# Tuning a nanobody against an Alicyclobacillus DUF5348 protein

The chosen site on the DUF5348 domain-containing protein from Alicyclobacillus posed a mixed chemical problem. Its strands and loops placed hydrophobic side chains among glutamates and other polar groups, so a binder had to cover greasy surface without leaving charges stranded. All structures and outcomes here were computed, and none was checked by experiment.

Target sequence: MQRAVLRYLKEYDRWVAEVGEEMFSLHCGEGFELHMGRRKVPCRIEMGRTWYVIMEDIPLVLMQNRTYRISIDL

Starting nanobody: QVQLVESGGGLVQAGGSLRLSCAASGFTNTDLLMRWYRQAPGKEREWVAAINYNSGKTYYADSVKGRFTISRDNAKNTVYLQMNSLKPEDTAVYYCNVLEMLTPDRMRAYWGQGTQVTVSA

Backbone model:
């Protein structure tokens, strides 16, 4: 797993994992760990009418104007 | 090699206008998203506007809608940011940024060195 910054690109309607100068699109069903302070919480990204994540079995919509620290296999 | 060179920054009074330019060179790919960001002292870098190189579709942050206009001259590989009705809170270093689509799933970002915009009351 690599550390990345999770970011929304509204121009492409995508969430991307940013590592240095490169960005990698997340696909529906892809898993990652969301960093919440010292905790790492398992998540999976999904696409219904809009993008959402499943965080410990709870569907949540991430704020598109924020970035998030994650760990992900690219 | 890819280069981004910003120009057009300066000092202006509130209510004034400035036009920023970003000259891009070294890209062989036209699948580009060309963007402006800004960073005020002590604040995080903030997205301002974007334009898709091919489609010309434009995007704006809410804080600048109606005041700023992004445009492009594809023959010159240059993006412009026309900034009107400037406010002191627009004071920042403005950065040109380009996202290049390398594959359907992989992009690369390029950053310029920035140009200072200062808006006095």
């Amino acid at each position: 797993m690599q550390r990345a910054v999770l970011r929304y690109l509204k121009e492409y309607d995508r969430w991307v994992a940013e590592v240095g100068e490169e960005m990698f699109s997340l696909h529906c069903g892809e898993g990652f760990e969301l960093h919440m302070g010292r905790r790492k919480v398992p998540c999976r990204i999904e696409m219904g009418r809009t993008w959402y994540v499943i965080m410990e079995d709870i569907p949540l919509v991430l704020m598109q104007n924020r970035t998030y620290r994650i760990s992900i296999d690219l | 090699q890819v280069q981004l060179v910003e120009s057009g920054g300066g000092l202006v009074q509130a209510g004034g206008s400035l036009r920023l330019s970003c000259a891009a060179s070294g890209f062989t790919n036209t699948d580009l998203l060309m963007r402006w960001y800004r960073q005020a002292p002590g604040k995080e870098r903030e997205w301002v506007a974007a334009i898709n190189y091919n489609s010309g579709k434009t995007y704006y942050a809410d804080s600048v809608k109606g005041r700023f206009t992004i445009s492009r001259d594809n023959a010159k590989n240059t993006v412009y940011l026309q900034m009107n009705s400037l406010k002191p809170e627009d004071t920042a270093v403005y950065y040109c940024n380009v996202l290049e689509m390398l594959t359907p799933d992989r992009m690369r970002a390029y950053w310029g060195q920035g140009t200072q915009v200062t808006v006095s009351a």

Residues are numbered sequentially along each chain, not by an antibody scheme. Every mutation was in the nanobody, and each variant was built on and compared with the working design, the best so far.

## 1. Positions 35, 105 and 106

This variant changed arginine 35 to threonine in CDR1, and aspartate 105 to arginine and arginine 106 to asparagine in CDR3. Arg35 had grazed target Leu9, Glu11 and Met23. Asp105 had hydrogen-bonded to target His27 and the Ser25 backbone, while Arg106 lay against target Phe24 and formed a salt bridge with Glu22.

The variant ranked far lower, with no reliable binding geometry. Disrupting neighbouring polar contacts may have unseated CDR3.

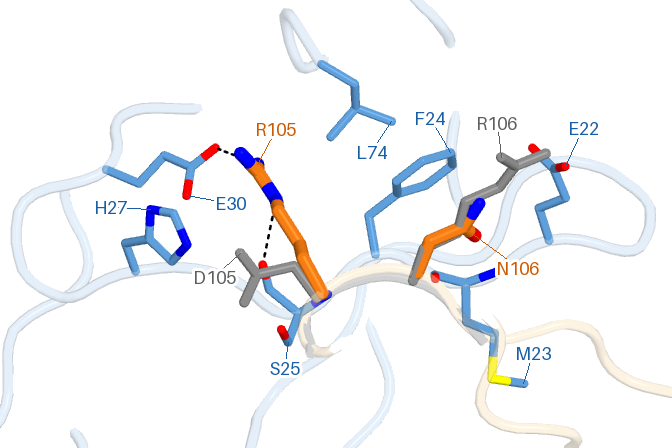
Aspartate 105 to arginine and arginine 106 to asparagine near target Glu22, Phe24 and His27, with old side chains gray, new ones orange and target residues blue. Each close-up shows one of several predicted models, with close polar atoms joined by dashes; a bond that most other predictions lack is treated as absent in the text.

## 2. Positions 59, 105 and 106

Tyrosine 59 to glutamate replaced a CDR2 ring resting on target Glu11. Aspartate 105 to serine and arginine 106 to serine shortened the partners of target His27 and Glu22.

Predicted binding was much weaker, and the complex was poorly defined. Glu59 may have repelled Glu11, and the serines probably lacked reach.

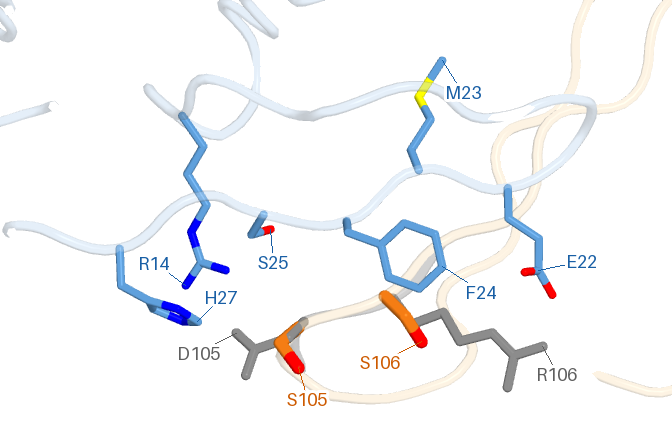
Aspartate 105 to serine and arginine 106 to serine near target Glu22, Phe24 and His27.

## 3. Positions 32, 50 and 108

The mutations were leucine 32 to isoleucine, alanine 50 to isoleucine and arginine 108 to valine. The old residues had, respectively, brushed target Tyr12, touched Glu11 and formed a salt bridge with Glu22.

The set came out far behind in the prediction and could not be placed confidently. Losing the charge pair or crowding Glu11 could explain this.

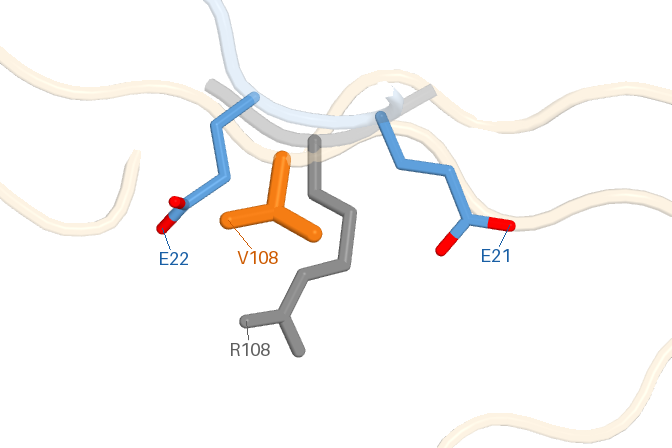
Arginine 108 to valine beside target Glu21 and Glu22.

## 4. Positions 101, 107 and 109

CDR3 received methionine 101 to glutamine, methionine 107 to tyrosine and alanine 109 to glutamine. Met101 had touched target Tyr12, and Met107 the patch formed by Leu9, Tyr12, Val16 and Met23. Ala109 had made a backbone hydrogen bond with target Glu21.

The variant ranked higher and became the working design. Tyr107 covered the same patch and kept the backbone bond to target Met23. Gln109 retained its own backbone bond, leaned on target Glu21 and hydrogen-bonded to Glu18. A broad ring on hydrophobic surface and an amide beside a carboxylate plausibly outweighed the losses: Gln101 only skimmed Tyr12, and Pro104 lost its bond to target Arg14.

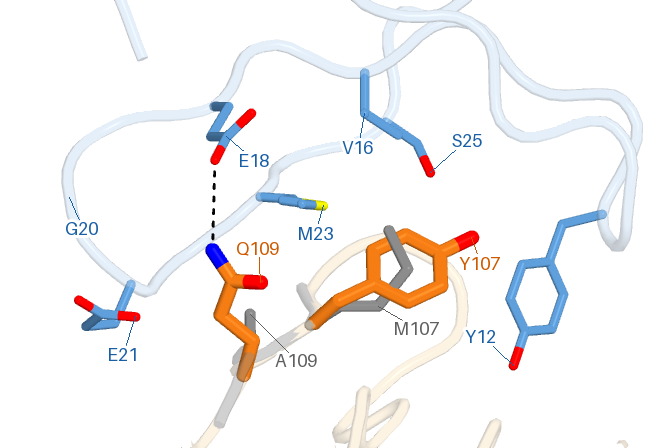
Methionine 107 to tyrosine and alanine 109 to glutamine among target Tyr12, Val16, Glu18, Glu21 and Met23.

## 5. Positions 33, 105 and 107

Leucine 33 to valine, aspartate 105 to leucine and tyrosine 107 to phenylalanine altered the residues facing target Glu11, His27 and the hydrophobic patch, respectively.

This was a poorer predicted binder. Phe107 preserved the patch contacts and Val33 added target Tyr12. Leu105 kept the backbone bond to target Ser25 but lost His27, the most visible cost.

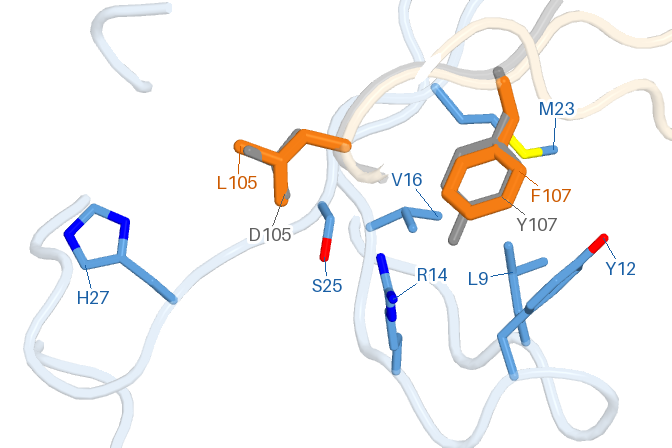
Tyrosine 107 to phenylalanine and aspartate 105 to leucine near target Leu9, Val16, Met23 and His27.

## 6. Positions 35 and 105

Arginine 35 to glycine removed a side chain that skimmed target Met23, and aspartate 105 to methionine replaced the hydrogen-bond partner of His27.

The pair was predicted to be very harmful. Met105 touched His27 without bonding to it, and Gly35 made no lasting contact. New hydrogen bonds from Tyr37 to target Arg7 and Tyr107 to target Ser25 did not compensate, and binder Lys65 approached the like-charged target Lys10.

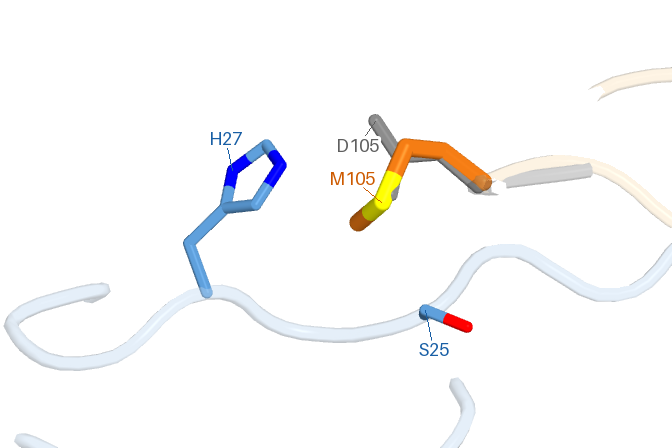
Aspartate 105 to methionine beside target Ser25 and His27.

## 7. Positions 33 and 107

Leucine 33 to isoleucine, next to target Glu11, accompanied tyrosine 107 to arginine on the hydrophobic patch.

Predicted binding weakened. Ile33 added target Tyr12. Arg107 hydrogen-bonded to target Ser25 but gave up side-chain packing with Leu9, Val16 and Met23, suggesting that a charged group suited this surface poorly.

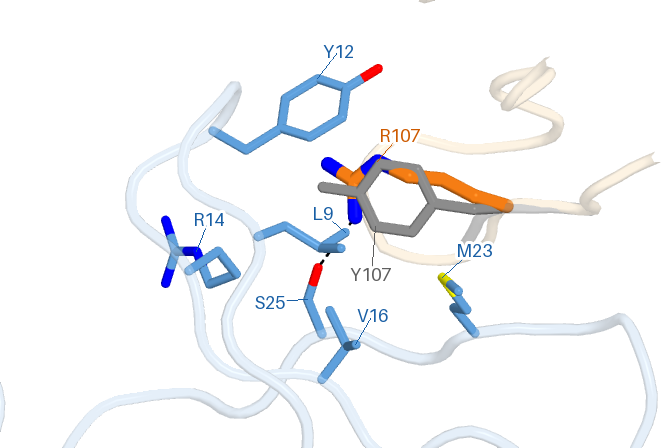
Tyrosine 107 to arginine near target Leu9, Val16, Met23 and Ser25.

## 8. Positions 101, 107 and 109

This variant combined glutamine 101 to methionine, tyrosine 107 to serine and glutamine 109 to isoleucine. The old residues had grazed target Tyr12, covered the patch and bonded to Glu18, respectively.

It ranked far lower, without a dependable docked structure. Serine was probably too small for the patch, and isoleucine had no side-chain donor for Glu18.

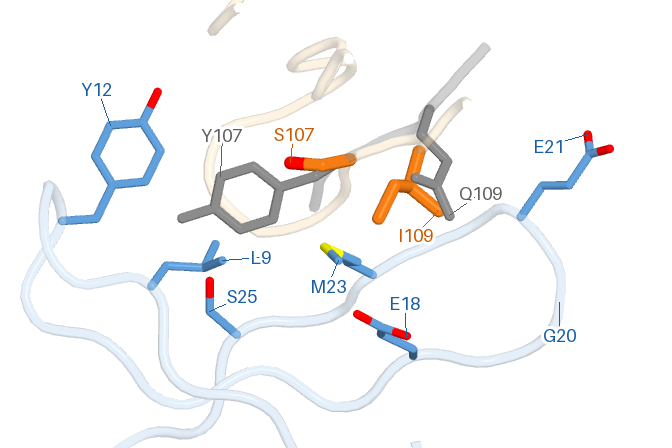
Tyrosine 107 to serine and glutamine 109 to isoleucine near target Leu9, Glu18, Glu21 and Met23.

## 9. Positions 59, 105 and 109

Tyrosine 59 to arginine, aspartate 105 to proline and glutamine 109 to serine replaced the partners of target Glu11, His27 and Glu18.

The result was a much poorer predicted binder of uncertain orientation. Proline lacks a backbone NH and may have disrupted pairing with target Ser25.

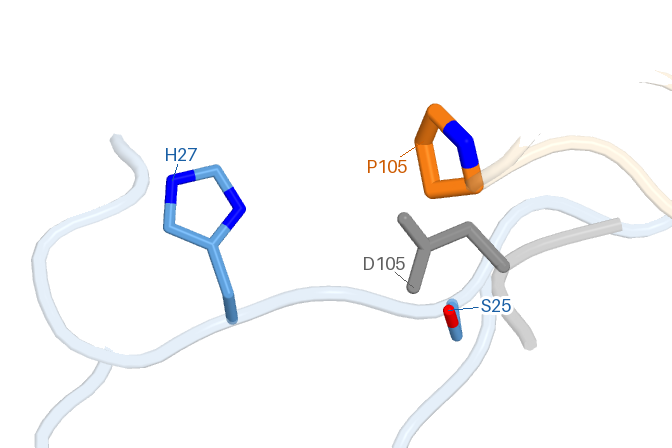
Aspartate 105 to proline beside target Ser25 and His27.

## 10. Positions 35, 99 and 105

Arginine 35 to proline and leucine 99 to methionine changed residues near target Met23, while aspartate 105 to glycine removed the side chain bonded to His27.

The variant fell far behind in the prediction, and no credible complex emerged. Proline may have distorted the nanobody's fold, and glycine may have loosened CDR3.

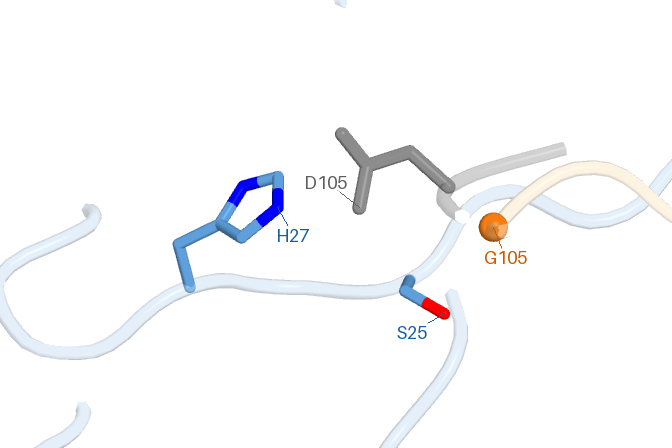
Aspartate 105 to glycine beside target Ser25 and His27.

## 11. Positions 99 and 105

Leucine 99 to tyrosine enlarged a residue touching target Met23, and aspartate 105 to glutamine gave His27 a longer, neutral neighbour.

Predicted binding was much weaker and the placement unresolved. Either crowding at Met23 or a mismatch at His27 could have been responsible.

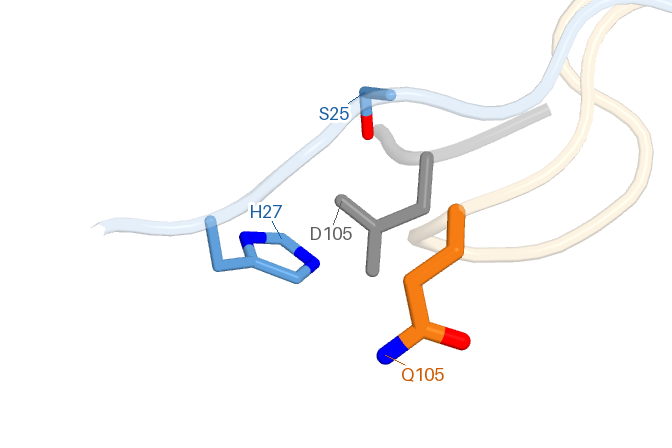
Aspartate 105 to glutamine beside target Ser25 and His27.

## 12. Positions 29, 30 and 52

Asparagine 29 to serine and threonine 30 to serine in CDR1 joined asparagine 52 to leucine in CDR2. None of the old residues had touched the target consistently.

The combination was predicted to be helpful and was carried forward. The serines stayed off the interface, but Leu52 and Leu33 now met target Tyr12, and Gln109 gained a hydrogen bond to target Glu21. Nonpolar cover for the Tyr12 ring was a plausible reason.

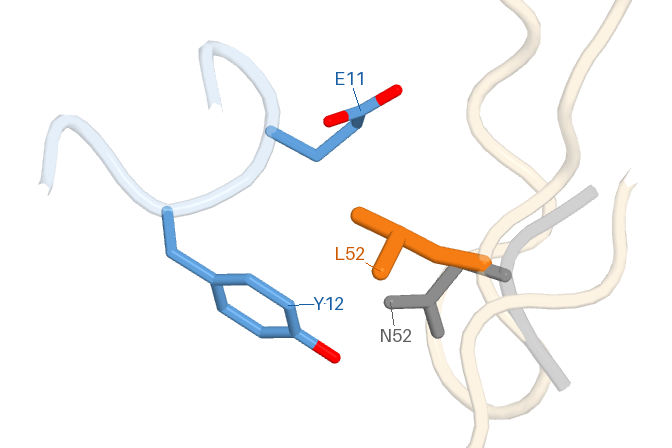
Asparagine 52 to leucine near target Glu11 and Tyr12.

## 13. Positions 59 and 108

Tyrosine 59 to histidine shrank a ring that now spanned target Lys10 and Glu11. Arginine 108 to asparagine replaced a salt-bridge partner of target Glu22.

The variant ranked much lower. His59 reached only Glu11, Asn108 scarcely met Glu21 or Glu22, and Gln109 lost its newly gained bond. Both replacements seemed too short.

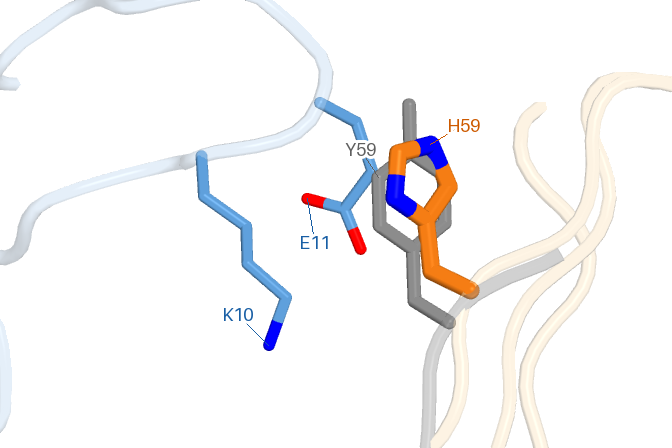
Tyrosine 59 to histidine beside target Lys10 and Glu11.

## 14. Positions 34 and 106

Methionine 34 to leucine changed a CDR1 residue away from the interface. Arginine 106 to tyrosine replaced the side chain paired with target Glu22 and lying against Phe24.

This better predicted binder became the working design. Tyr106 hydrogen-bonded to Glu22 and rested against both target residues, while the Pro104 backbone gained a bond to target Ser25. Tyrosine appeared to suit the acid and the ring at once, although Leu34 may have helped indirectly.

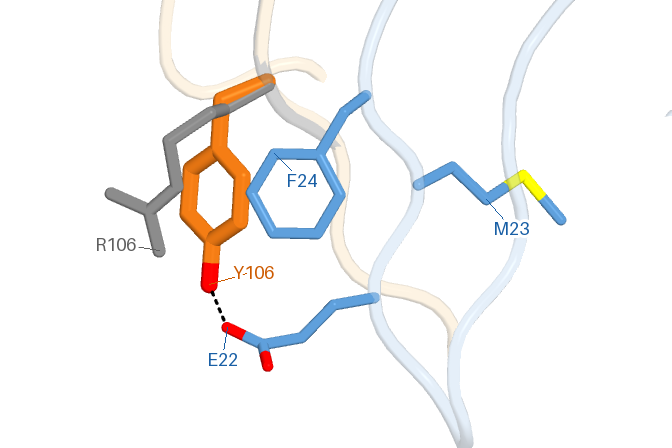
Arginine 106 to tyrosine beside target Glu22 and Phe24.

## 15. Positions 59, 101 and 109

The mutations were tyrosine 59 to aspartate, glutamine 101 to isoleucine and glutamine 109 to tyrosine. The old residues had covered target Lys10 and Glu11, brushed Tyr12, and bonded to Glu18 and Glu21, respectively.

The prediction put the variant far behind. Asp59 formed a salt bridge with target Lys10, Ile101 met Tyr12, and Tyr109 bonded to Glu18 and the Gly20 backbone. However, binder Tyr107 lost Tyr12, and positions 109 and 111 lost side-chain bonds to Glu21. The new contacts apparently displaced more useful ones.

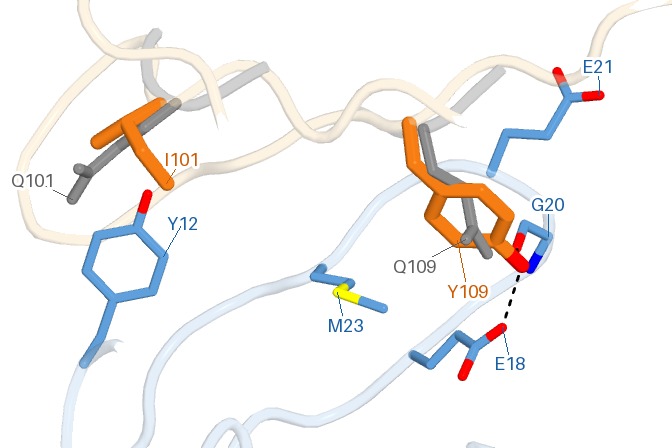
Glutamine 109 to tyrosine and glutamine 101 to isoleucine near target Tyr12, Glu18, Gly20 and Glu21.

## 16. Positions 33, 50 and 105

Leucine 33 to phenylalanine and alanine 50 to glutamine added bulk where the old residues had met target Glu11 and, for Leu33, Tyr12. Aspartate 105 to serine shortened the partner of target His27.

The set was predicted to be very harmful and gave no trustworthy arrangement. Crowding and loss of the His27 bond were both possible causes.

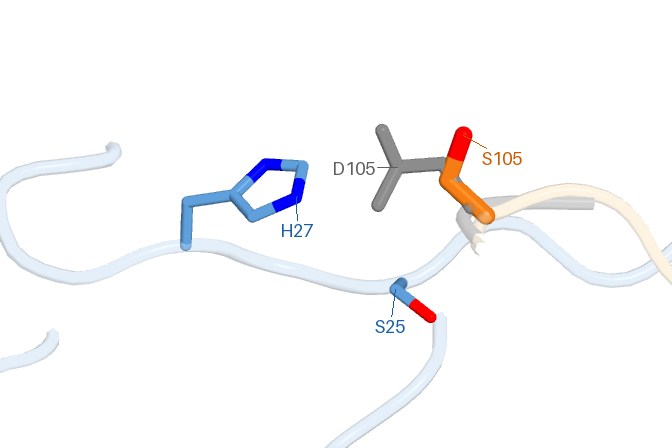
Aspartate 105 to serine beside target Ser25 and His27.

## 17. Positions 32 and 106

Leucine 32 to tyrosine, at the fringe of target Tyr12, accompanied tyrosine 106 to arginine, where the ring had engaged Glu22 and Phe24.

The variant ranked lower. Tyr32 remained peripheral. Arg106 restored the salt bridge, but Pro104 lost its bond to target Ser25 and Tyr107 lost target Leu9. This suggested, without isolating the effect, that Tyr106 seated CDR3 better.

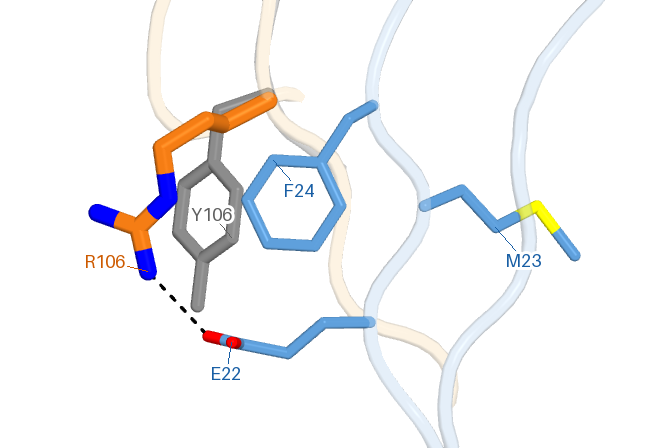
Tyrosine 106 to arginine beside target Glu22 and Phe24.

## 18. Positions 31, 32 and 52

Aspartate 31 to tryptophan, leucine 32 to glutamine and leucine 52 to phenylalanine all lay around target Tyr12. Asp31 had hydrogen-bonded to it, and the leucines had touched it only lightly.

Predicted binding was weaker. Phe52 reached target Glu11 and Tyr12, but Trp31 made no stable contact, Gln32 stayed marginal and Leu33 lost Tyr12. The added bulk probably did not repay the missing hydrogen bond.

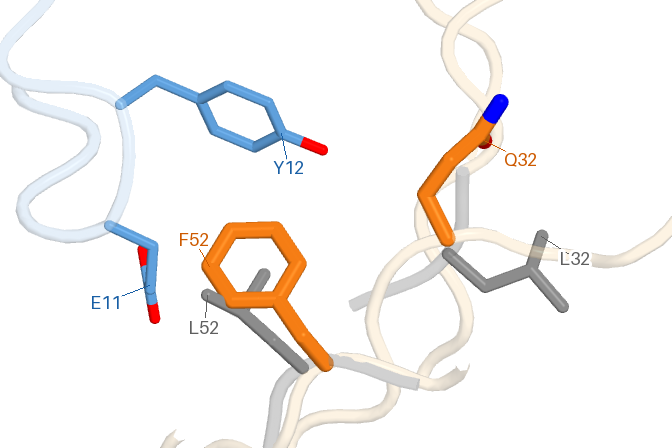
Leucine 52 to phenylalanine and leucine 32 to glutamine near target Glu11 and Tyr12.

## The resulting design

Variant 14 was the best overall, carrying its own mutations and those of variants 4 and 12. It ranked far higher than the start and had a confidently predicted interface.

Final sequence: QVQLVESGGGLVQAGGSLRLSCAASGFTSSDLLLRWYRQAPGKEREWVAAILYNSGKTYYADSVKGRFTISRDNAKNTVYLQMNSLKPEDTAVYYCNVLEQLTPDYYRQYWGQGTQVTVSA

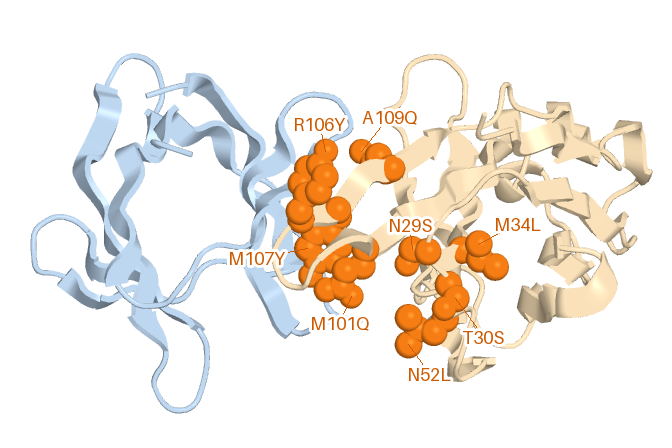
The final complex, with the target pale blue, the binder pale orange and side chains that differ from the start shown as orange spheres.

## What the predictions favored

Mutations always came in groups, so these preferences were inferred. CDR3 carried the interface, with backbone bonds from positions 105, 107 and 109 to target Ser25, Met23 and Glu21. The predictions favored a large, uncharged ring at 107 over target Leu9, Tyr12, Val16 and Met23, flanked by Leu99. They also favored Asp105 for target His27, Tyr106 for Glu22 and Phe24, and Gln109 for Glu18 and Glu21, with Arg108 retained. Outside CDR3, Tyr59 covered target Lys10 and Glu11, while Asp31, Leu33 and, more loosely, Leu52 surrounded target Tyr12.

Every variant that replaced Asp105, Tyr59, Arg108 or Arg35 ranked lower, although the slight contacts of Arg35 did not explain its part. The predictions also disfavored variants with a small or charged residue at 107 or extra bulk at 50, and new salt bridges did not make up for lost aromatic packing.